# Shaping a minibinder against CheW

Target, the chemotaxis protein CheW from Spirochaetota: MAKQFVTFLMSDELYGIDIFNTQEIIRLPDLTPIPNSLEYVEGIINLRGNIIPVINLEKKFHMVSGMKNKREIIIIRAFNSLLGIIVNKVFRVIQVEESEIAQPPSILSGIEEEYIKGVTRIDDNSKVVILLDIEKMFFEEEVKNLQKMGG

Starting design, a 79-residue minibinder: PYEDVKAQFDKLMENVKETGEISKDAFLHQAAIILVKYLTSIGNKEMMDKMLAYVDELIDSDEEFTDQEIVDLILDKVQ

Modelled complex:
């Protein structure tokens, strides 16, 4: 059965998130910093009255991180709460059959294996997309605490 | 289905005005999100494949389209 993924660039790699975990994509606004927040939280935004924490996945995954060239926020839903994922650039929506998803190589990027649904290849196998598992990347209590910071 | 999709694109246009303009690729991503969620809800897989291919065509186009022109092109195609 085919699934659709919103894809984006982060640290020069393509990543994908299940389209049913996404709400919208917005321009990166000025963020409101939160004192004493988690390292991977860049700040909050107010989106139509919803206070939404903005997450830097590069920091959460302990990658080389920077705010340079961050252009959009992908608004996602995890555990019935809204989070923003700051990204360099969205790419396109892809459609992937389950048979086209492979296990990631053991040395892939250093991201925790449980955070990855798998990898797939697009553009005649010329590009690799790392498919993320939003529900496993965040612990439920972690999301609840993030929402308390926004609210 | 045309009226349902049109209403969601009207809402997209309103939201973008509130949050500020986004890149063409980001706007087309938003369009794809709307299309996938709607077409999945009514079980129209054939239209899904057609419309995702069309969104890719618009992303790859060198022509400059306004947000409204993109919406108009997509709505014409989904009929």
């Amino acid at each position: 059965m085919a699934k659709q993924f919103v894809t984006f660039l982060m640290s020069d790699e393509l990543y994908g998130i299940d389209i049913f975990n996404t709400q919208e994509i917005i321009r990166l606004p000025d963020l409101t910093p939160i004192p004493n927040s988690l390292e991977y939280v860049e700040g909050i935004i107010n989106l139509r009255g919803n206070i939404i924490p903005v997450i830097n996945l590069e920091k959460k995954f302990h990658m080389v991180s920077g705010m340079k060239n961050k252009r959009e926020i992908i608004i996602i839903r995890a555990f019935n709460s809204l989070l923003g994922i700051i990204v360099n650039k969205v790419f396109r929506v892809i459609q992937v059959e389950e048979s086209e998803i492979a296990q990631p190589p053991s040395i892939l990027s250093g991201i925790e294996e449980e955070y990855i649904k798998g990898v797939t290849r697009i553009d005649d196998n010329s590009k690799v997309v790392i498919l993320l598992d939003i529900e496993k990347m965040f612990f439920e209590e972690e999301v609840k605490n993030l929402q308390k910071m926004g609210g | 289905p045309y009226e349902d999709v049109k209403a969601q694109f009207d809402k997209l246009m309103e939201n973008v005005k509130e949050t500020g303009e986004i890149s063409k690729d980001a706007f087309l991503h938003q369009a794809a999100i709307i299309l996938v969620k709607y077409l999945t809800s009514i079980g129209n897989k054939e239209m899904m494949d057609k419309m995702l291919a069309y969104v890719d065509e618009l992303i790859d186009s060198d022509e400059e389209f306004t947000d409204q022109e993109i919406v108009d092109l997509i709505l014409d195609k989904v009929q």

## The site

The site on CheW lies mostly on β-strands. Target residues V6, I25, V90 and V93 join I19 and F20, from an adjoining helix, to form a nonpolar surface. Polar and charged residues surround it, among them Q4, R27, E72, R92 and Q95. The binder lays helix 2 across this surface, while helix 3 meets target R92 and Q95, and the loop after helix 1 meets target I26 and R27.

Every structure and binding outcome here comes from prediction, and none from measurement. Each step edits the running best and is compared with it.

## Helices 2 and 3 against the strands

Step 1 pairs E21W, in the loop, with L52S, in helix 3. The short version: likely much worse binding. Binder E21 only grazes target R27, whereas L52 rests against target Q95. The edited binder cannot be placed reliably on the target, so its contacts are unknown. Serine removes most of the leucine's nonpolar surface and tryptophan adds a bulky ring, and either could be responsible. The starting design remains the running best.

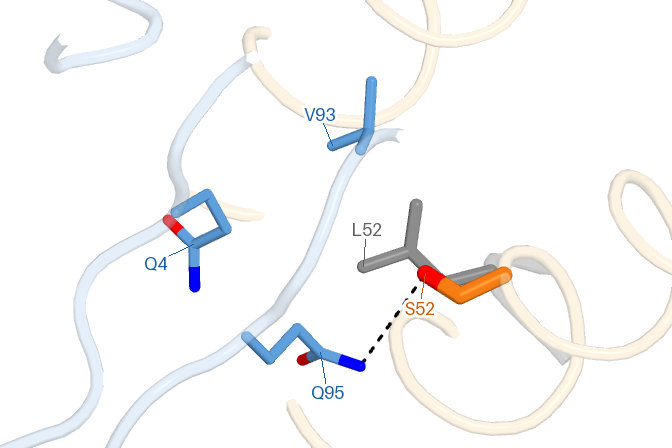
L52S near target Q4, V93 and Q95, with the old side chain in gray, the new one in orange and target residues in blue. Dashes in these pictures mark polar contacts in a single prediction; the text goes by what most predictions agree on, which may be fewer bonds.

Step 2 is I33N, in helix 2. For this binder, the edit is predicted to hinder binding severely. The isoleucine nestles among target V6, I19 and I25. Asparagine keeps only I19 of these and hydrogen-bonds to target T22. Elsewhere, binder T19 gains a backbone hydrogen bond to target R27, but H29 loses its bond to the backbone of target R92, and V36 leaves target F20. A polar amide is probably a poor substitute in such an oily patch, even with a bonding partner. I33 stays.

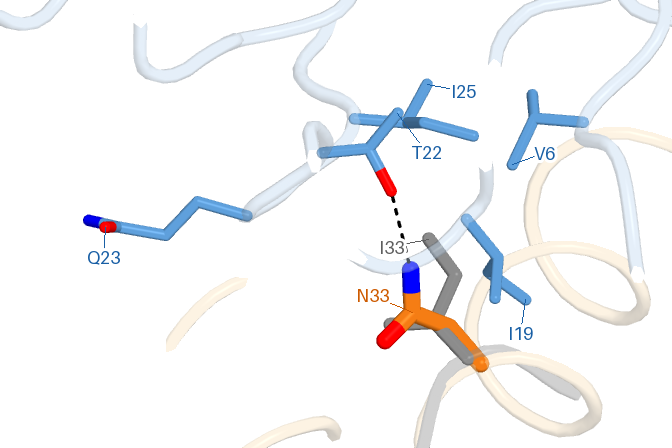
I33N among target V6, I19, T22, Q23 and I25.

Step 3 makes D56N in helix 3. The mutant should bind the target more avidly than the running best. The aspartate forms a salt bridge with target R92. Asparagine instead lies against that arginine and hydrogen-bonds to the backbone of target V93. Binder L52 now reaches V93 too, and S23 adds a backbone hydrogen bond to target E72. An amide can donate a hydrogen bond, which a carboxylate cannot, and the lost charge may matter little because binder D60 still pairs with R92. D56N is carried forward.

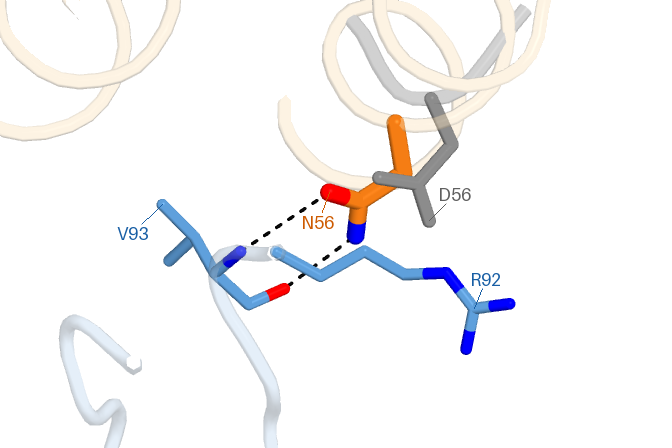
D56N beside target R92 and V93.

Step 4 combines L52R and D60L, both in helix 3. These substitutions are predicted to reduce affinity for the target. Arginine at 52 keeps the leucine's contacts with target V93 and Q95 and adds hydrogen bonds to target Q4 and Q95. Leucine at 60, however, gives up the salt bridge and scarcely reaches target R92. Binder D49 also loses its bond to Q95, and V36 leaves target F20. Removing the remaining acidic partner of R92 is a plausible cost, but the edits cannot be separated. Neither is kept.

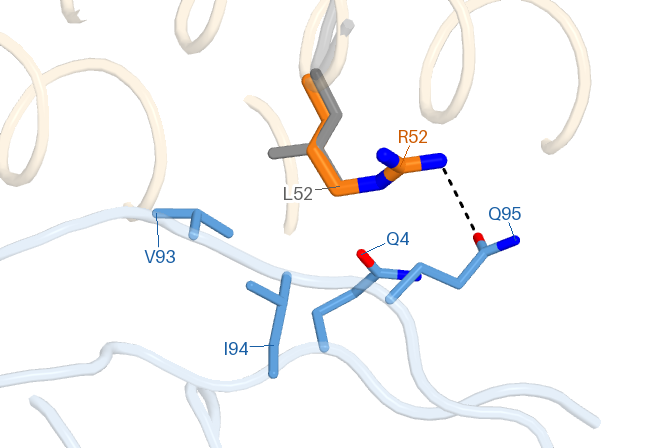
L52R near target Q4, V93, I94 and Q95.

Step 5 introduces V36M, in helix 2, and L52M. Versus the running best, the pair is expected to bind far worse. Methionine at 36 holds target Q4 and I19 but loses F20, while methionine at 52 holds target V93 but loses Q95. Binder M48 also parts from Q4. Both positions remain nonpolar, which suggests a problem of shape: a long, flexible chain may fit less well than a compact, branched one at either site. Both edits are dropped.

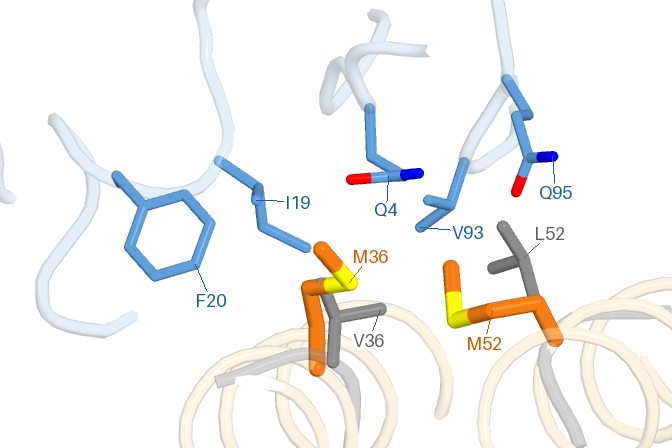
V36M and L52M with target Q4, I19, F20, V93 and Q95.

Step 6 is M48K, in helix 3. The short version: likely no change in binding. Lysine lies against target Q4 just as methionine does. Its long hydrocarbon stem can presumably supply the same contact, and a charge is easily tolerated beside a polar glutamine. The running best retains M48.

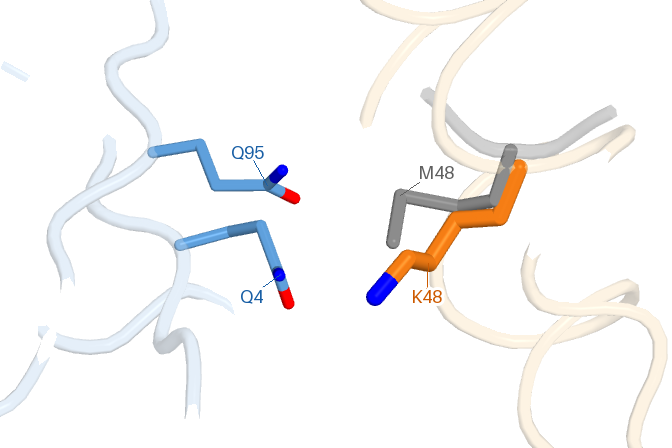
M48K near target Q4 and Q95.

## The loop and its flanks

Step 7 pairs N15V, in helix 1, with D25A, in helix 2. For this binder, the pair is predicted to hinder binding. Both positions are peripheral. N15 brushes target R48, and valine brushes target E24 as well; D25 brushes target V90, and alanine adds a faint contact with target F91. Farther away, binder T19 loses target I26, and I33 loses target V6. The edits may shift how the binder sits, though their own contacts do not explain the result. Neither is adopted.

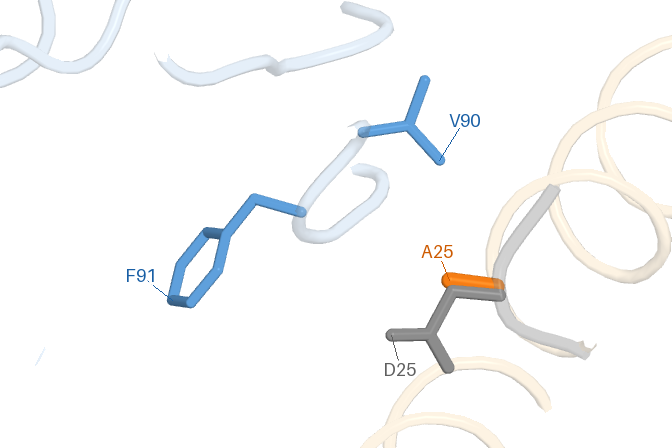
D25A beside target V90 and F91.

Step 8 makes I22L in the loop. The mutant should bind the target about as well as the running best does. Leucine, like isoleucine, lies against target I26 and R27, although binder S23 loses its backbone hydrogen bond to target E72. The two isomers seem to offer equivalent nonpolar surface here, and the running best is unchanged.

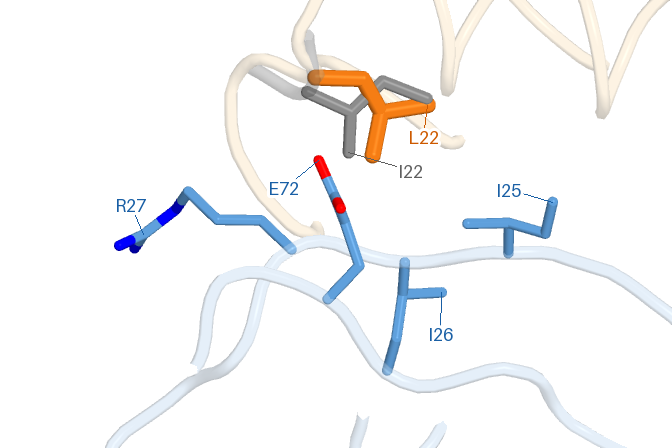
I22L with target I25, I26, R27 and E72.

Step 9 is E21P, also in the loop. The substitution is predicted to be neutral with respect to affinity. Glutamate and proline both make only glancing contact with target R27. The acid therefore seems to gain little from the nearby arginine, and the loop appears to accept proline's restricted backbone. E21 stays.

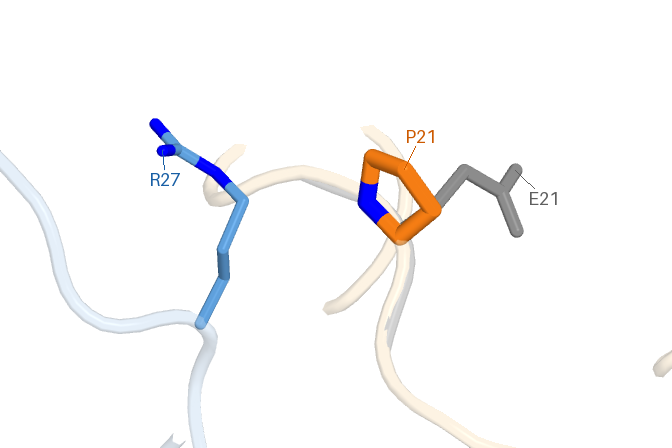
E21P near target R27.

Step 10 changes the adjacent loop residue, with G20A. Versus the running best, it is expected to bind worse. Both glycine and alanine just skim target R27. Binder N15 gains contact with target R48, while S23 loses its backbone bond to target E72, but that same loss has no evident cost in step 8. The contacts thus explain little. Glycine can adopt backbone angles that strain other residues, and the turn leaving helix 1 may need them. G20 is retained.

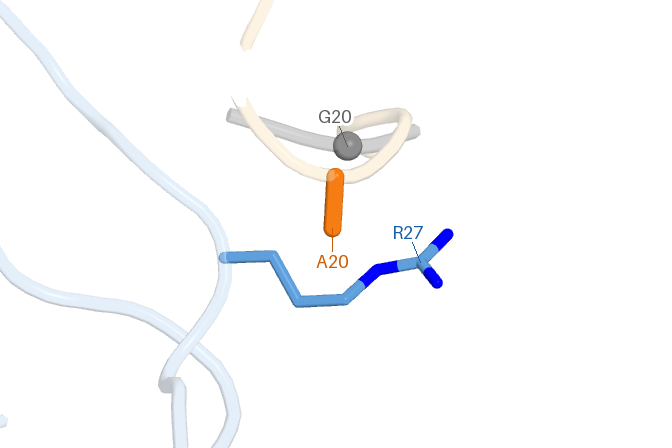
G20A near target R27.

## Helix 2 and its neighbors

Step 11 combines I22L with H29T, in helix 2. The short version: likely better binding. The histidine spreads across target V6, I25 and V90 through V93, and hydrogen-bonds to the backbone of R92. The smaller threonine touches only I25, V90 and R92. Meanwhile, leucine at 22 adds target I25 to its contacts, and binder D25 forms a salt bridge with target K89. Binder S23 loses its backbone bond to target E72, V36 leaves target F20, and L52 leaves target Q95.

Because I22L alone makes no difference on the same running best, H29T is the likely source of the gain, possibly in cooperation with the leucine. A smaller side chain may let helix 2 settle more comfortably on the strands. Both edits are carried forward.

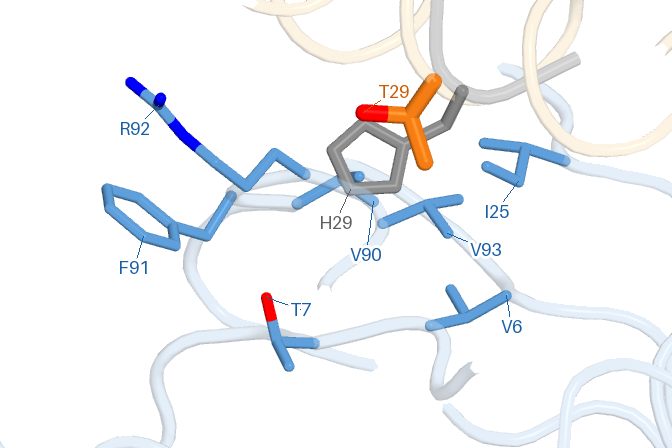
H29T against target V6, T7, I25, V90, F91, R92 and V93.

Step 12 pairs Q30F, in helix 2, with L52I. For this binder, the pair is predicted to be binding-neutral. The glutamine touches target E24 and hydrogen-bonds to the backbone of target I25. Phenylalanine cannot make that bond but lies against both residues, so nonpolar contact may compensate. Isoleucine at 52 meets target V93 as leucine does, preserving a branched, nonpolar side chain there. Neither edit is kept.

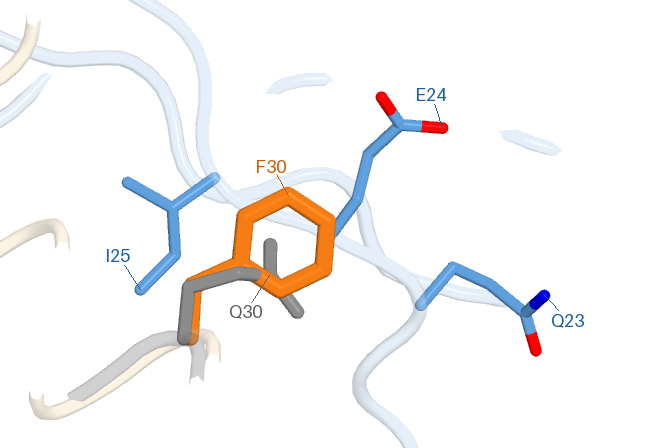
Q30F beside target Q23, E24 and I25.

Step 13 introduces E18Q, in helix 1, and D49S, in helix 3. The mutant should bind the target much as the running best does. Glutamine at 18 has a looser contact with target R48 than glutamate has, while serine at 49 preserves the aspartate's hydrogen bond to target Q95. Neither negative charge appears essential, and a hydroxyl seems an adequate partner for the target's amide. The running best stands.

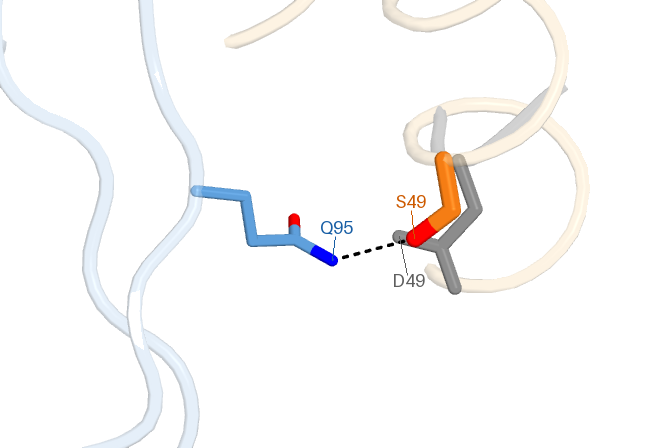
D49S beside target Q95.

Step 14 makes E21L in the loop. The substitution is expected to leave affinity unchanged. Leucine, like glutamate, hardly reaches target R27, so its nonpolar surface probably has little to bury against. Tolerance of both proline and leucine here shifts suspicion in step 1 toward L52S, although the larger tryptophan is never tested alone. E21 stays.

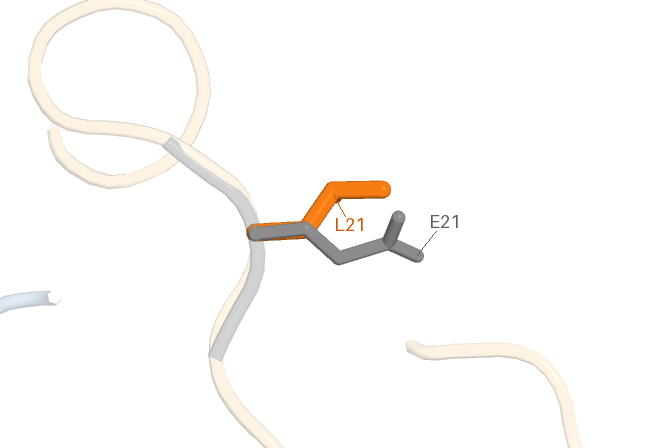
E21L, with no target residue close enough to be drawn.

Step 15 is A32L, in helix 2. Versus the running best, it is predicted to bind equally well. Alanine and leucine both rest on target V93. Around them, binder T29 exchanges target R92 for V6, and L52 regains target Q95. There seems to be room for the larger side chain but no net reward for it, so A32 remains.

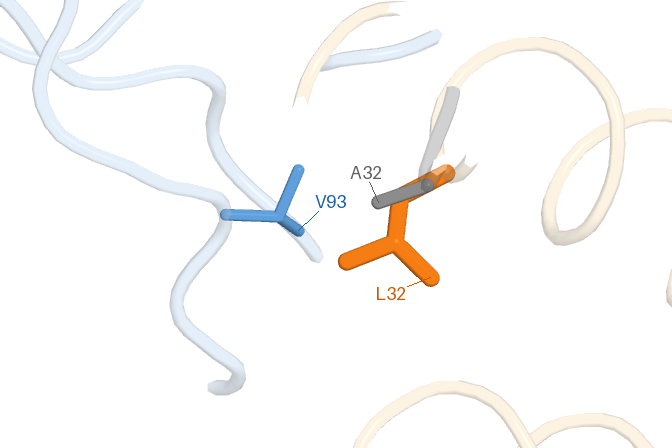
A32L against target V93.

Step 16 combines A26L and V36A, both in helix 2. The short version: likely worse binding. Leucine at 26 adds target I25 to the alanine's contacts with target E72 and V90, but binder L22 loses target I25, I26 and R27 altogether. Alanine at 36 falls short of the valine's contact with target Q4 and I19. Binder K37 now touches I19 and bonds to its backbone, and L52 regains target Q95. Crowding that displaces the loop, a gap at 36, or both could account for the result. Neither edit is adopted.

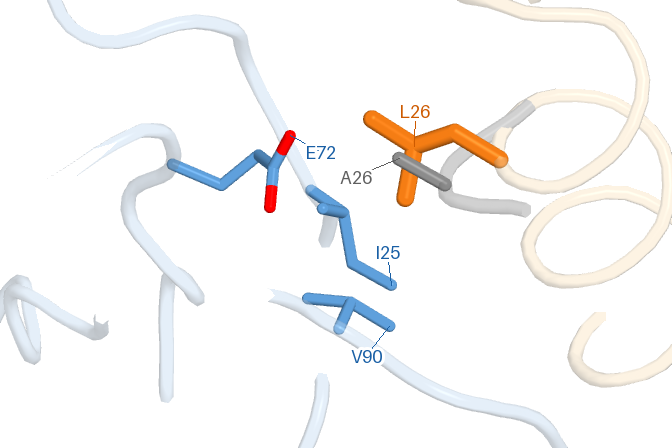
A26L with target I25, E72 and V90.

Step 17 makes A32W. For this binder, the edit is predicted to hinder binding. Tryptophan keeps the alanine's contact with target V93 and extends to target Q4, forming a hydrogen bond. However, binder V36 loses Q4, E18 loses target R48, and T29 again exchanges target R92 for V6. Since leucine is tolerated here, the rigid indole probably exceeds the available space and disturbs its neighbors. A32 stays.

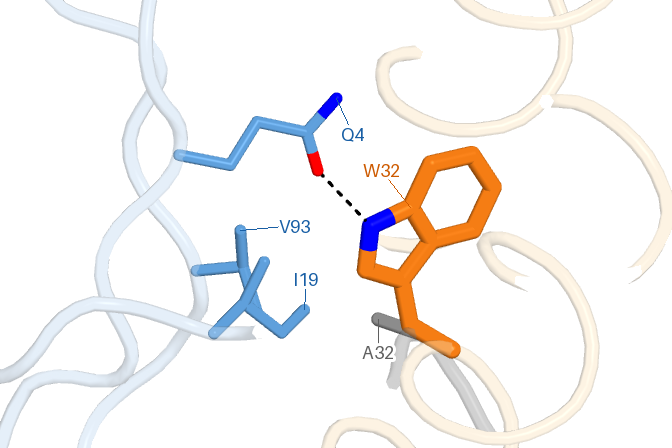
A32W among target Q4, I19 and V93.

## The assembled interface

The best design overall carries I22L, H29T and D56N. It is predicted to bind far better than the starting design, and its interface is modelled with confidence.

Final design: PYEDVKAQFDKLMENVKETGELSKDAFLTQAAIILVKYLTSIGNKEMMDKMLAYVNELIDSDEEFTDQEIVDLILDKVQ

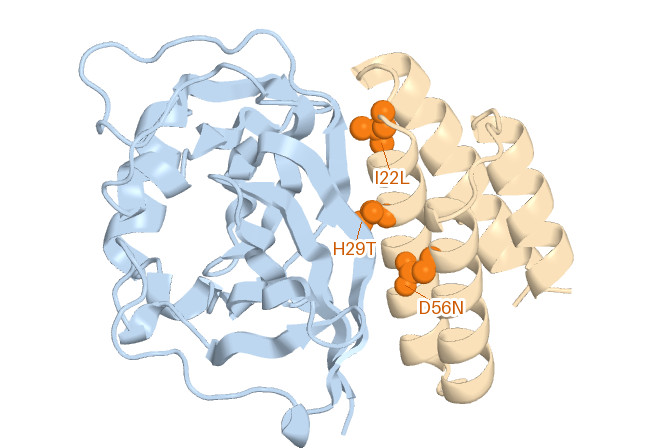
The whole final complex, with the target in pale blue, the binder in pale orange and the side chains that differ from the start as orange spheres.

## What CheW asks of a binder

The predictions favor a nonpolar center with modestly sized side chains around it. Helix 2 carries much of the interface, with isoleucine at binder position 33 against target V6, I19 and I25, threonine in preference to histidine at 29, and alanine or leucine at 32. Alanine at 26 and valine at 36 are the prudent choices, though both are varied only in paired edits.

On helix 3, the predictions favor asparagine at 56, bonded to the backbone of target V93. Paired edits also suggest keeping leucine or isoleucine at 52 beside V93, and aspartate at 60 opposite target R92. The loop does best with glycine at 20 and leucine or isoleucine at 22, against target I26 and R27. Nearby, binder D25 supplies a partner for target K89. Binder positions 18, 21, 30, 48 and 49 appear more permissive.

The changes to avoid are a polar amide at 33, a bulky ring at 32 and the loss of the loop glycine. Additional contacts are no guarantee of better predicted binding, since a new hydrogen bond can come at the expense of the surrounding fit.